Nanobody substitutions against a transposase zinc-finger domain

A glutamate on a helix near the target's N-terminus offered a negative charge beside a stretch of exposed backbone. The target was the transposase IS204/IS1001/IS1096/IS1165 zinc-finger domain-containing protein from Candidatus Competibacteraceae, possibly one domain of it, and the binder was a nanobody. All structures and binding effects were computed, and none was measured.

Target sequence: MTENEVFEMILGIKEIQVDRVDWQDQSLHIHCSSIFEETLCPHCLKKRQVVNQTYERSFRDLPIAGKEVYVHLNQRQFYCPDCDRYFNESFSFVDPKRTMTRRYERYVYECCKASTIQKISAQEVNAH

Starting nanobody: QVQLQESGGGLVQPGGSLRLSCAASGLLSGLINASWYRQAPGKERELVATTSIIYDKTQYADSVKGRFTISRDNAKNTVSLQMNSLKPEDTAVYYCNLLLREGRRLTDYWGQGTQVTVSS

Here is the predicted structure of the unmutated complex.
């Protein structure tokens, strides 16, 4: 089992594959790509594969072994000729335009419920 | 390997109802989507309804919205399509489709199809 395959299992995100893992002192950078070659147009539900643009996205995820985790991928914008519209692919693990995964947002929320802002900041900074 | 078997097709008058069922055998641990497609003679196969496990989202073709309902029973490994207010335009062979992630590959599994005929 390769390092990339191990991190794919740890992330547990079904629509992505891990291409590279960069280890840094206090952070782990996991570079991913979508396994979907095609996506459905949200208006006409026909499969589309013509990519108009790509956008680099980075998302803060739950820490692993005390390291901050960042998931990196290129979000694709597709063109639907029948609808004459552009649409961005969706990801199950993050809401549109957010820079944190849903599970990391939940983690921060739960810490906030149980502690002060100072304690939340200290917990996040001291994650090992 | 996953194998799919559709049932519930038949001949029905306009305005009638049919319930299609798709029984799946095998492991569905990597299931991404469950869908129904249809194909009329001489036309491309088109998506009718899909339910995404990953996105927890159900989508319908505009031509069937409000008339068709896709549902899934995890315990029985079945996918169903309730079709109400049927029209002659709904006449087609209906196919069950499951999209699974197997390793780094996406695999479509298809049933054999079931004929739905709506005639006046």
């Amino acid at each position: 089992m390769t390092e990339n395959e191990v991190f794919e299992m740890i992330l547990g995100i079904k629509e992505i594959q891990v291409d590279r893992v960069d280890w840094q002192d206090q952070s782990l950078h996991i570079h991913c790509s979508s396994i979907f070659e095609e996506t459905l147009c949200p208006h006409c539900l026909k499969k589309r594969q013509v990519v108009n643009q790509t956008y680099e996205r980075s998302f803060r995820d739950l820490p692993i072994a005390g390291k901050e985790v960042y998931v990196h991928l290129n979000q694709r914008q597709f063109y639907c000729p029948d609808c004459d519209r552009y649409f961005n692919e969706s990801f199950s693990f993050v809401d549109p335009k957010r820079t944190m995964t849903r599970r990391y947002e939940r983690y921060v929320y739960e810490c906030c419920k149980a502690s002060t802002i100072q304690k939340i900041s200290a917990q996040e900074v001291n994650a090992h | 390997q996953v194998q799919l078997q559709e049932s519930g097709g038949g001949l029905v008058q306009p305005g009638g109802s049919l319930r299609l069922s798709c029984a799946a055998s095998g492991l569905l641990s990597g299931l991404i989507n469950a869908s129904w497609y249809r194909q009329a003679p001489g036309k491309e196969r088109e998506l009718v309804a899909t339910t995404s496990i990953i996105y927890d989202k159900t989508q319908y073709a505009d031509s069937v919205k409000g008339r068709f309902t896709i549902s899934r029973d995890n315990a029985k490994n079945t996918v169903s399509l309730q079709m109400n207010s049927l029209k002659p335009e709904d006449t087609a062979v209906y196919y069950c489709n499951l999209l699974l992630r197997e390793g780094r590959r996406l695999t479509d599994y298809w049933g054999q199809g079931t004929q739905v005929t709506v005639s006046s």

Numbering ran sequentially along each chain, without an antibody scheme. In the starting model, the binder's CDR3 residues R101 and R104 formed salt bridges with that glutamate, target E8. Binder I32, I54 and L106 gathered around target F36, framework L47 rested on target L40 and L45, and binder Y55 lay along target S90 to S92. Every substitution was made in the binder, on the best design so far.

1. The predicted consequence of Y55E in CDR2 and R101V in CDR3 was much weaker binding. Y55 had hydrogen-bonded to the backbone of target S90. R101 had paired with target E8 and hydrogen-bonded to the K14 and I16 backbone, neither of which a valine side chain can do. The candidate could not be placed reliably, and the loss could not be divided between the substitutions.

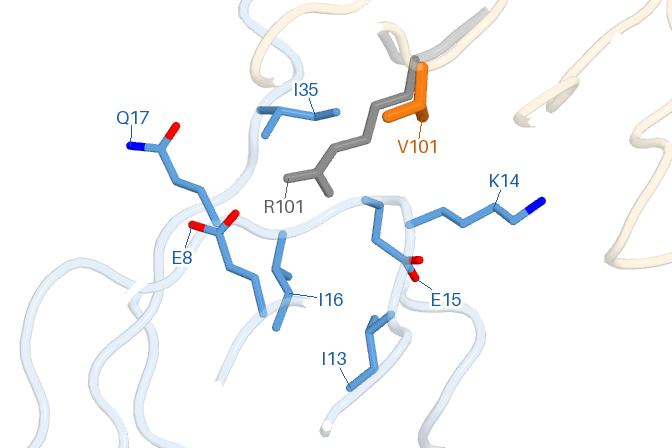
R101V laid onto the earlier pose near target E8, K14, I16 and I35, with the old side chain gray, the new one orange and target residues blue. In every panel, a dashed line is a polar contact in that particular model; the text goes by what most predictions agree on, which may be fewer bonds.

2. R105K in the binder's CDR3 moved predicted binding up against the best design so far. Neither arginine nor lysine held a lasting contact with the target, and the positive charge was kept, so the contacts did not explain the gain. K105 was carried forward.

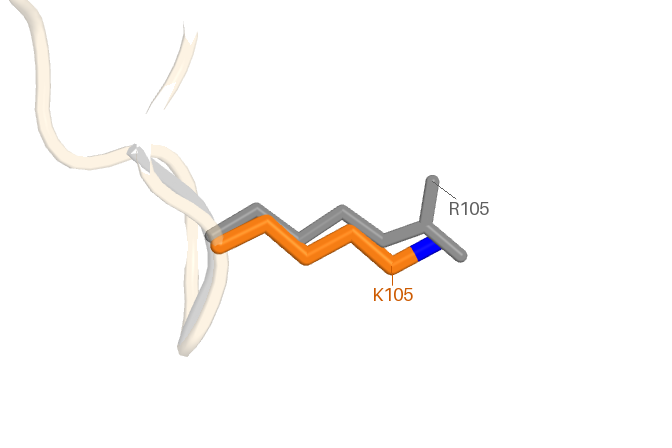
R105K, with no target residue close enough to be drawn.

3. In terms of predicted binding, G30S in CDR1 with E102Y in CDR3 was neither a gain nor a loss. Both binder positions stayed clear of the target before and after, which probably let them absorb even the exchange of an acid for an aromatic ring. Neither substitution was kept.

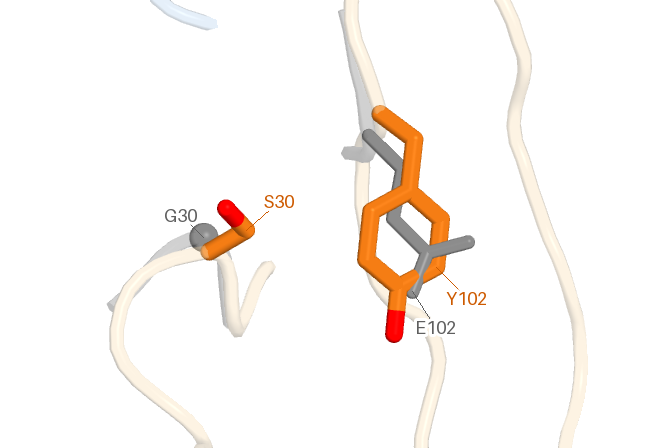
G30S and E102Y, with no target residue within drawing range.

4. R101F and R104I, both in CDR3, greatly weakened predicted binding. Besides pairing with target E8, R104 had lain against Q17 and hydrogen-bonded to the V18 backbone. Two hydrophobic side chains left the loop without either salt bridge or either arginine's hydrogen-bond donors. That plausibly explained why no dependable binding arrangement emerged.

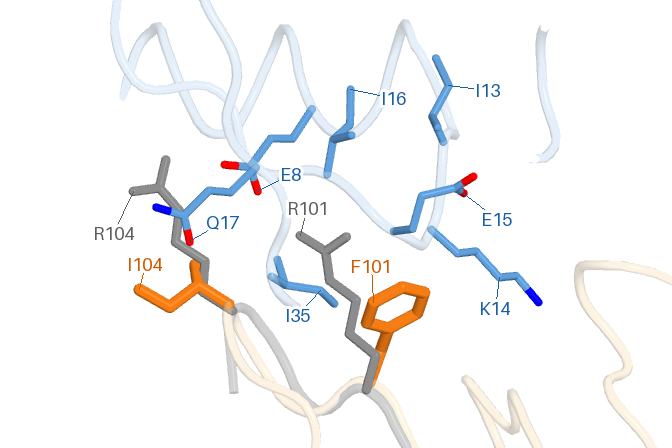
R101F and R104I laid onto the earlier pose near target E8, K14, I16, Q17 and I35.

5. With L31E in CDR1, predicted binding went down against the best design so far. Leucine and glutamate each only grazed target K14, so the new acid gained no salt bridge. Neighboring binder I32 lost the contact it had been making with K14, suggesting that the substitution disturbed the loop.

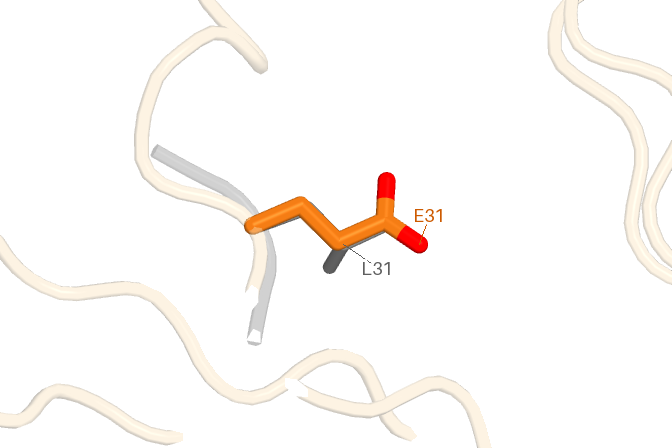
L31E, with no target residue near enough to be shown.

6. For predicted binding, R101L with L106Q in CDR3 was a large step backward. L101 kept the arginine's contact with target I35 but lost the E8 salt bridge and the backbone hydrogen bonds. Q106 stayed against target F36 and traded leucine's packing on I35 for a hydrogen bond to its backbone. Binder I32 also left target K14. Hydrophobic contact apparently could not replace the polar network, though neither substitution was isolated.

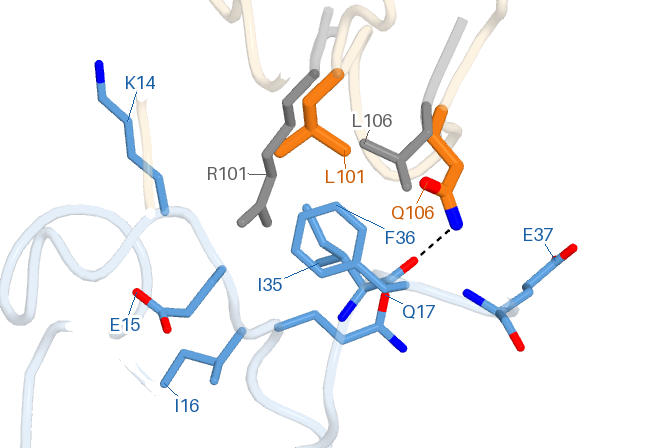
R101L and L106Q beside target K14, I16, I35 and F36.

7. The predicted result of S29N in CDR1 and R101I in CDR3 was much weaker binding. The model gave no trustworthy placement. In the best design so far, S29 only brushed target K14, whereas R101 joined E8 to the nearby backbone. The missing arginine was therefore the likelier cause.

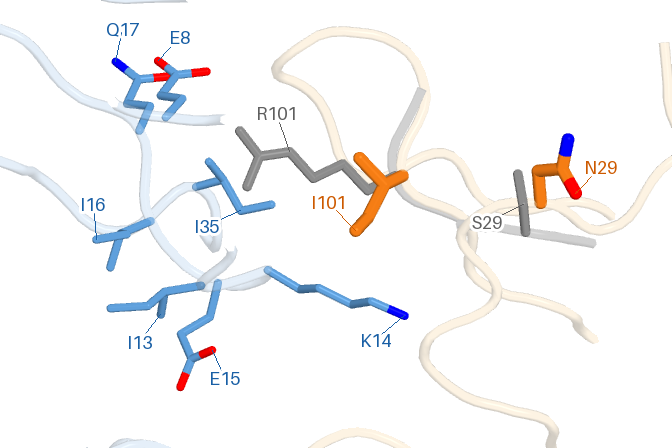
R101I and S29N laid onto the earlier pose near target E8, K14, I16 and I35.

8. S29G in CDR1 left predicted binding about level with the best design so far. Glycine skimmed target K14 just as serine had, so the serine hydroxyl seemed to contribute little. The substitution was not kept.

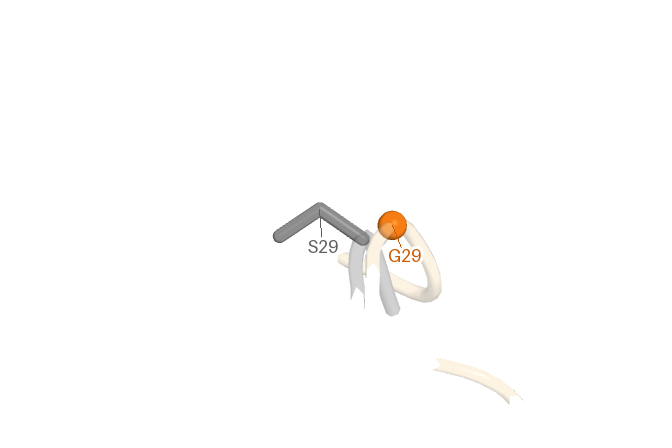
S29G, with no target residue close enough to appear.

9. In terms of predicted binding, S52T with I54E in CDR2 was an improvement. T52, larger by a methyl group, reached target S92, where serine had made no stable contact. I54 had rested on target K14, E15 and F36, while E54 only grazed G12. Binder Y55 left target S90 and F91, giving up its hydrogen bond, and settled against F93 and R102. This reseating may have produced the gain, but neither substitution could be credited alone. Both were carried forward.

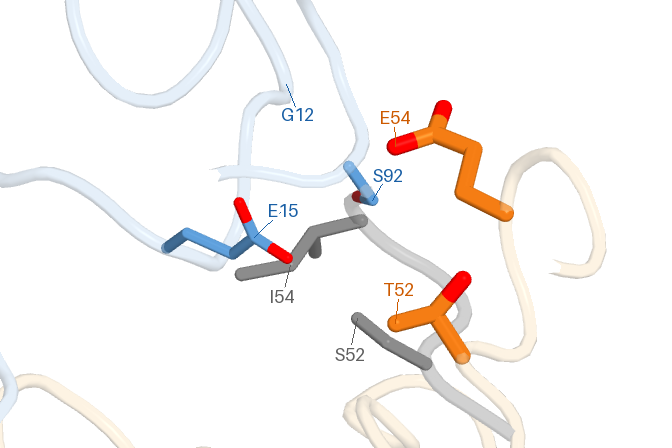
I54E and S52T near target G12, E15 and S92, with the old binder laid onto the new pose.

10. T50S in CDR2 and L106M in CDR3 sharply weakened predicted binding. The nanobody docked differently, and position 50 exchanged a glancing contact with target L40 for one with L45. L106 had covered target I35 and F36, whereas M106 lay against T39, L40 and K47, with a backbone hydrogen bond to K47. Two conservative substitutions had thus accompanied a wholesale move, which the local contacts did not explain.

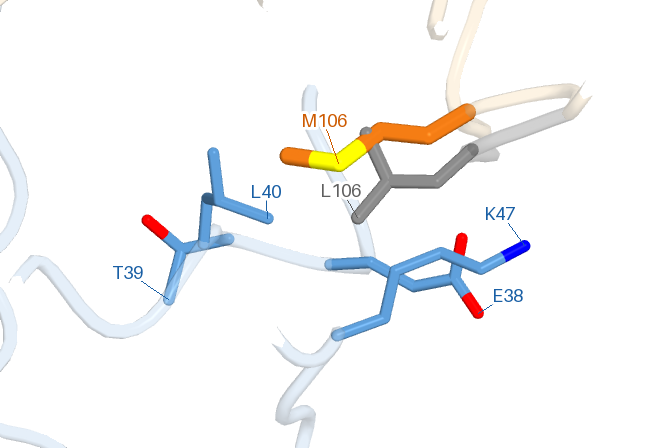
L106M near target T39, L40 and K47, with the old binder laid onto the new pose.

11. With G30L in CDR1 and E54F in CDR2, predicted binding fell below the best design so far. L30 lost glycine's faint contact with target K14. F54 leaned on that lysine, but binder T52 left target S92 and binder Y55 left target F93. The bulky ring may have displaced CDR2, although G30L could also have contributed.

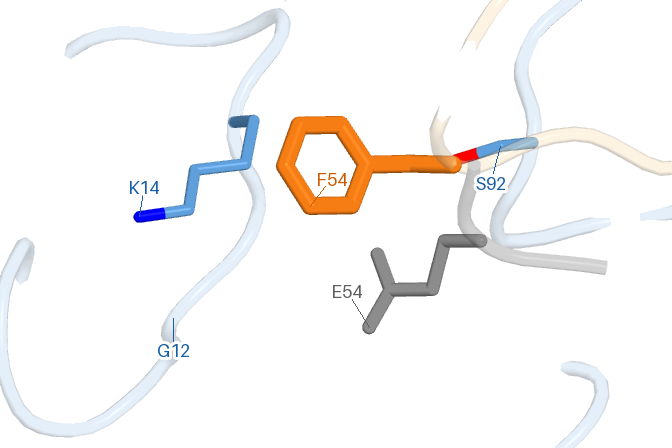
E54F with target G12, K14 and S92.

12. For predicted binding, L99I with R104G in CDR3 was a major setback. In a different docking arrangement, I99 only brushed target L40 and K47, where leucine had rested on F36. G104 made a backbone-to-backbone hydrogen bond with target E37 in place of the arginine's contacts with E8, Q17 and V18. Removing that side chain probably helped release the loop from its site.

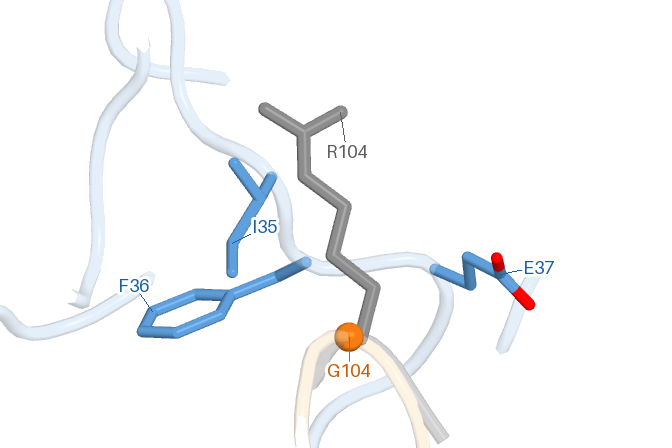
R104G near target I35, F36 and E37, with the old binder laid onto the new pose.

13. The predicted consequence of T107Y in CDR3 was a large loss of binding. Neither residue engaged the target consistently, yet the nanobody shifted and binder Y55 lost its contact with target R102. The effect appeared indirect, perhaps because the small, beta-branched threonine had supported the shape of CDR3.

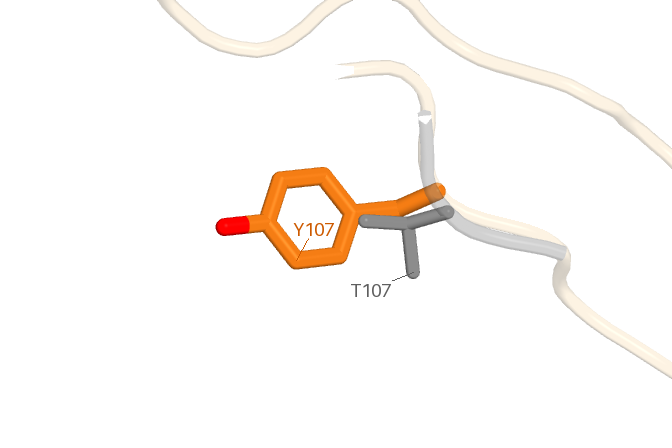
T107Y with the old binder laid onto the new pose and no target residue close enough to be drawn.

14. Y55L in CDR2 brought predicted binding down relative to the best design so far. Leucine still met target S92 and R102 but did not reach F93, and binder T52 lost its hold on S92. This single substitution suggested that the longer, flat tyrosine covered the surface better than a branched aliphatic side chain.

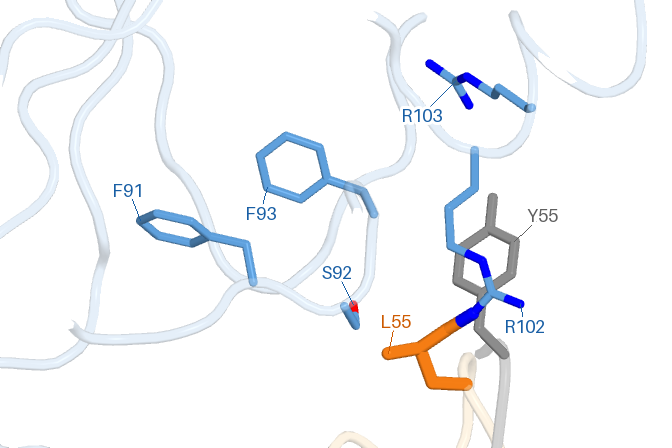
Y55L beside target S92, F93 and R102.

15. In terms of predicted binding, T50E with Y55F in CDR2 was a long step backward. The binder took up another orientation. E50 lay against target L45, an unpromising partner for a charge, where threonine had skimmed L40. F55 moved from the tyrosine's site at target S92, F93 and R102 to L40, C41, P42 and L45. Either the new charge or the missing hydroxyl could have driven the move.

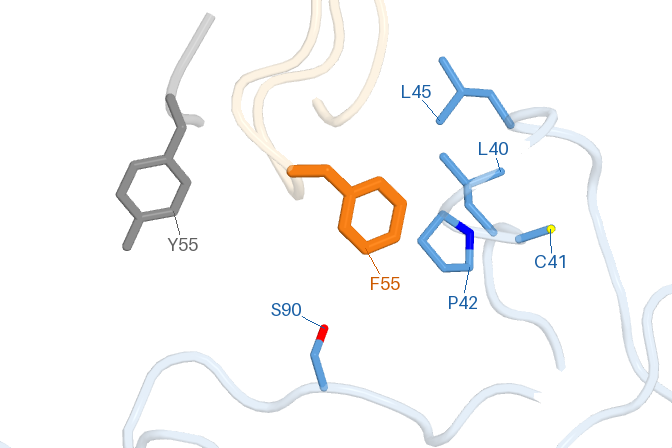
Y55F near target L40, C41, P42 and L45, with the old binder laid onto the new pose.

16. S29Y in CDR1 and L106A in CDR3 strengthened predicted binding. Y29 gave up serine's light contact with target K14. A106 kept its place against target F36 but no longer reached I35, and binder D108 gained a salt bridge with target K47. The smaller side chain may have let CDR3 settle closer to that lysine, though the pair was not separated. Both substitutions were carried forward.

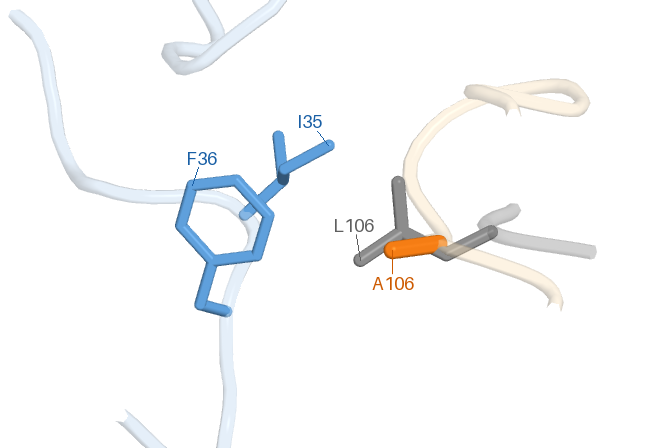
L106A beside target I35 and F36.

17. G30N in CDR1 left predicted binding essentially flat. Asparagine, like glycine, only brushed target K14, consistent with a peripheral position that had room for a small polar side chain. It was not kept.

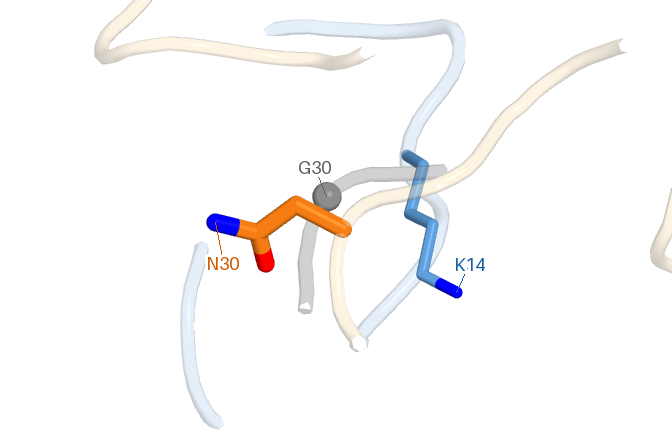
G30N near target K14.

18. For predicted binding, R104K with A106T in CDR3 was far behind the best design so far. K104 preserved the salt bridge with target E8 but lost the Q17 contact and the V18 backbone hydrogen bond. T106 added contact with target I35 to that with F36, and binder K57 gained a hydrogen bond to the target V94 backbone, but binder D108 parted from target K47. Charge alone seemed insufficient at position 104, although the larger residue at 106 may have shared the cost.

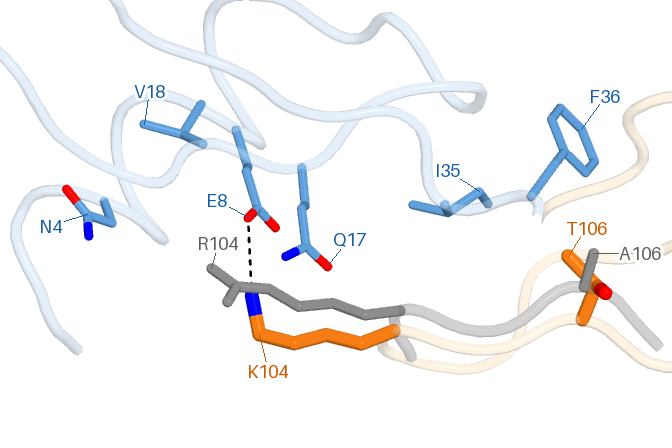
R104K and A106T among target E8, Q17, V18, I35 and F36.

The best design overall was candidate 16, carrying S29Y, S52T, I54E, R105K and L106A. Its predicted binding was far better than the start's, and its interface was modelled with confidence.

Final nanobody: QVQLQESGGGLVQPGGSLRLSCAASGLLYGLINASWYRQAPGKERELVATTTIEYDKTQYADSVKGRFTISRDNAKNTVSLQMNSLKPEDTAVYYCNLLLREGRKATDYWGQGTQVTVSS

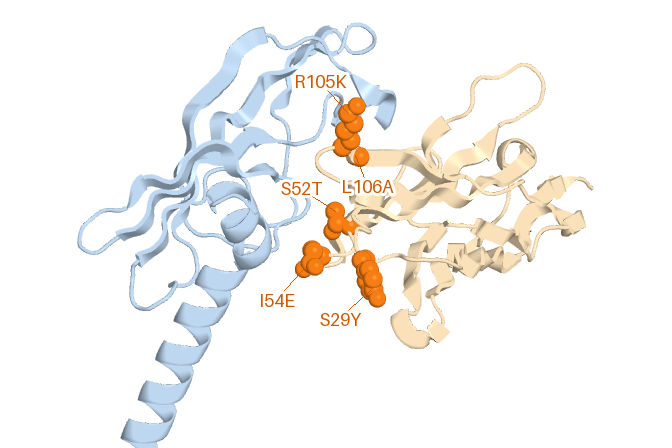
The final complex, with the target pale blue, the binder pale orange and the side chains that differ from the start as orange spheres.

The predictions favored arginine at binder positions 101 and 104, where a guanidinium group could pair with target E8 and also donate hydrogen bonds to the backbone of K14, I16 or V18. Every candidate lacking either arginine fared far worse, though each carried a second substitution. Nonpolar side chains suited the hydrophobic patches, with binder I32 and a small A106 on target F36, and binder L47 on target L40 and L45.

In CDR2, the predictions favored T52 and Y55 against target S92, with the tyrosine also meeting target R102. In the final model, salt bridges joined binder E54 to target K14, binder D108 to target K47, and binder K57 to target D95, although K57 also sat near the like charge of target R102. Binder positions 29 and 30 tolerated some variation. The predictions argued against glutamate at 31, leucine at 55 and tyrosine at 107, and, less certainly, against glutamate at 50, phenylalanine at 54 and enlarging A106.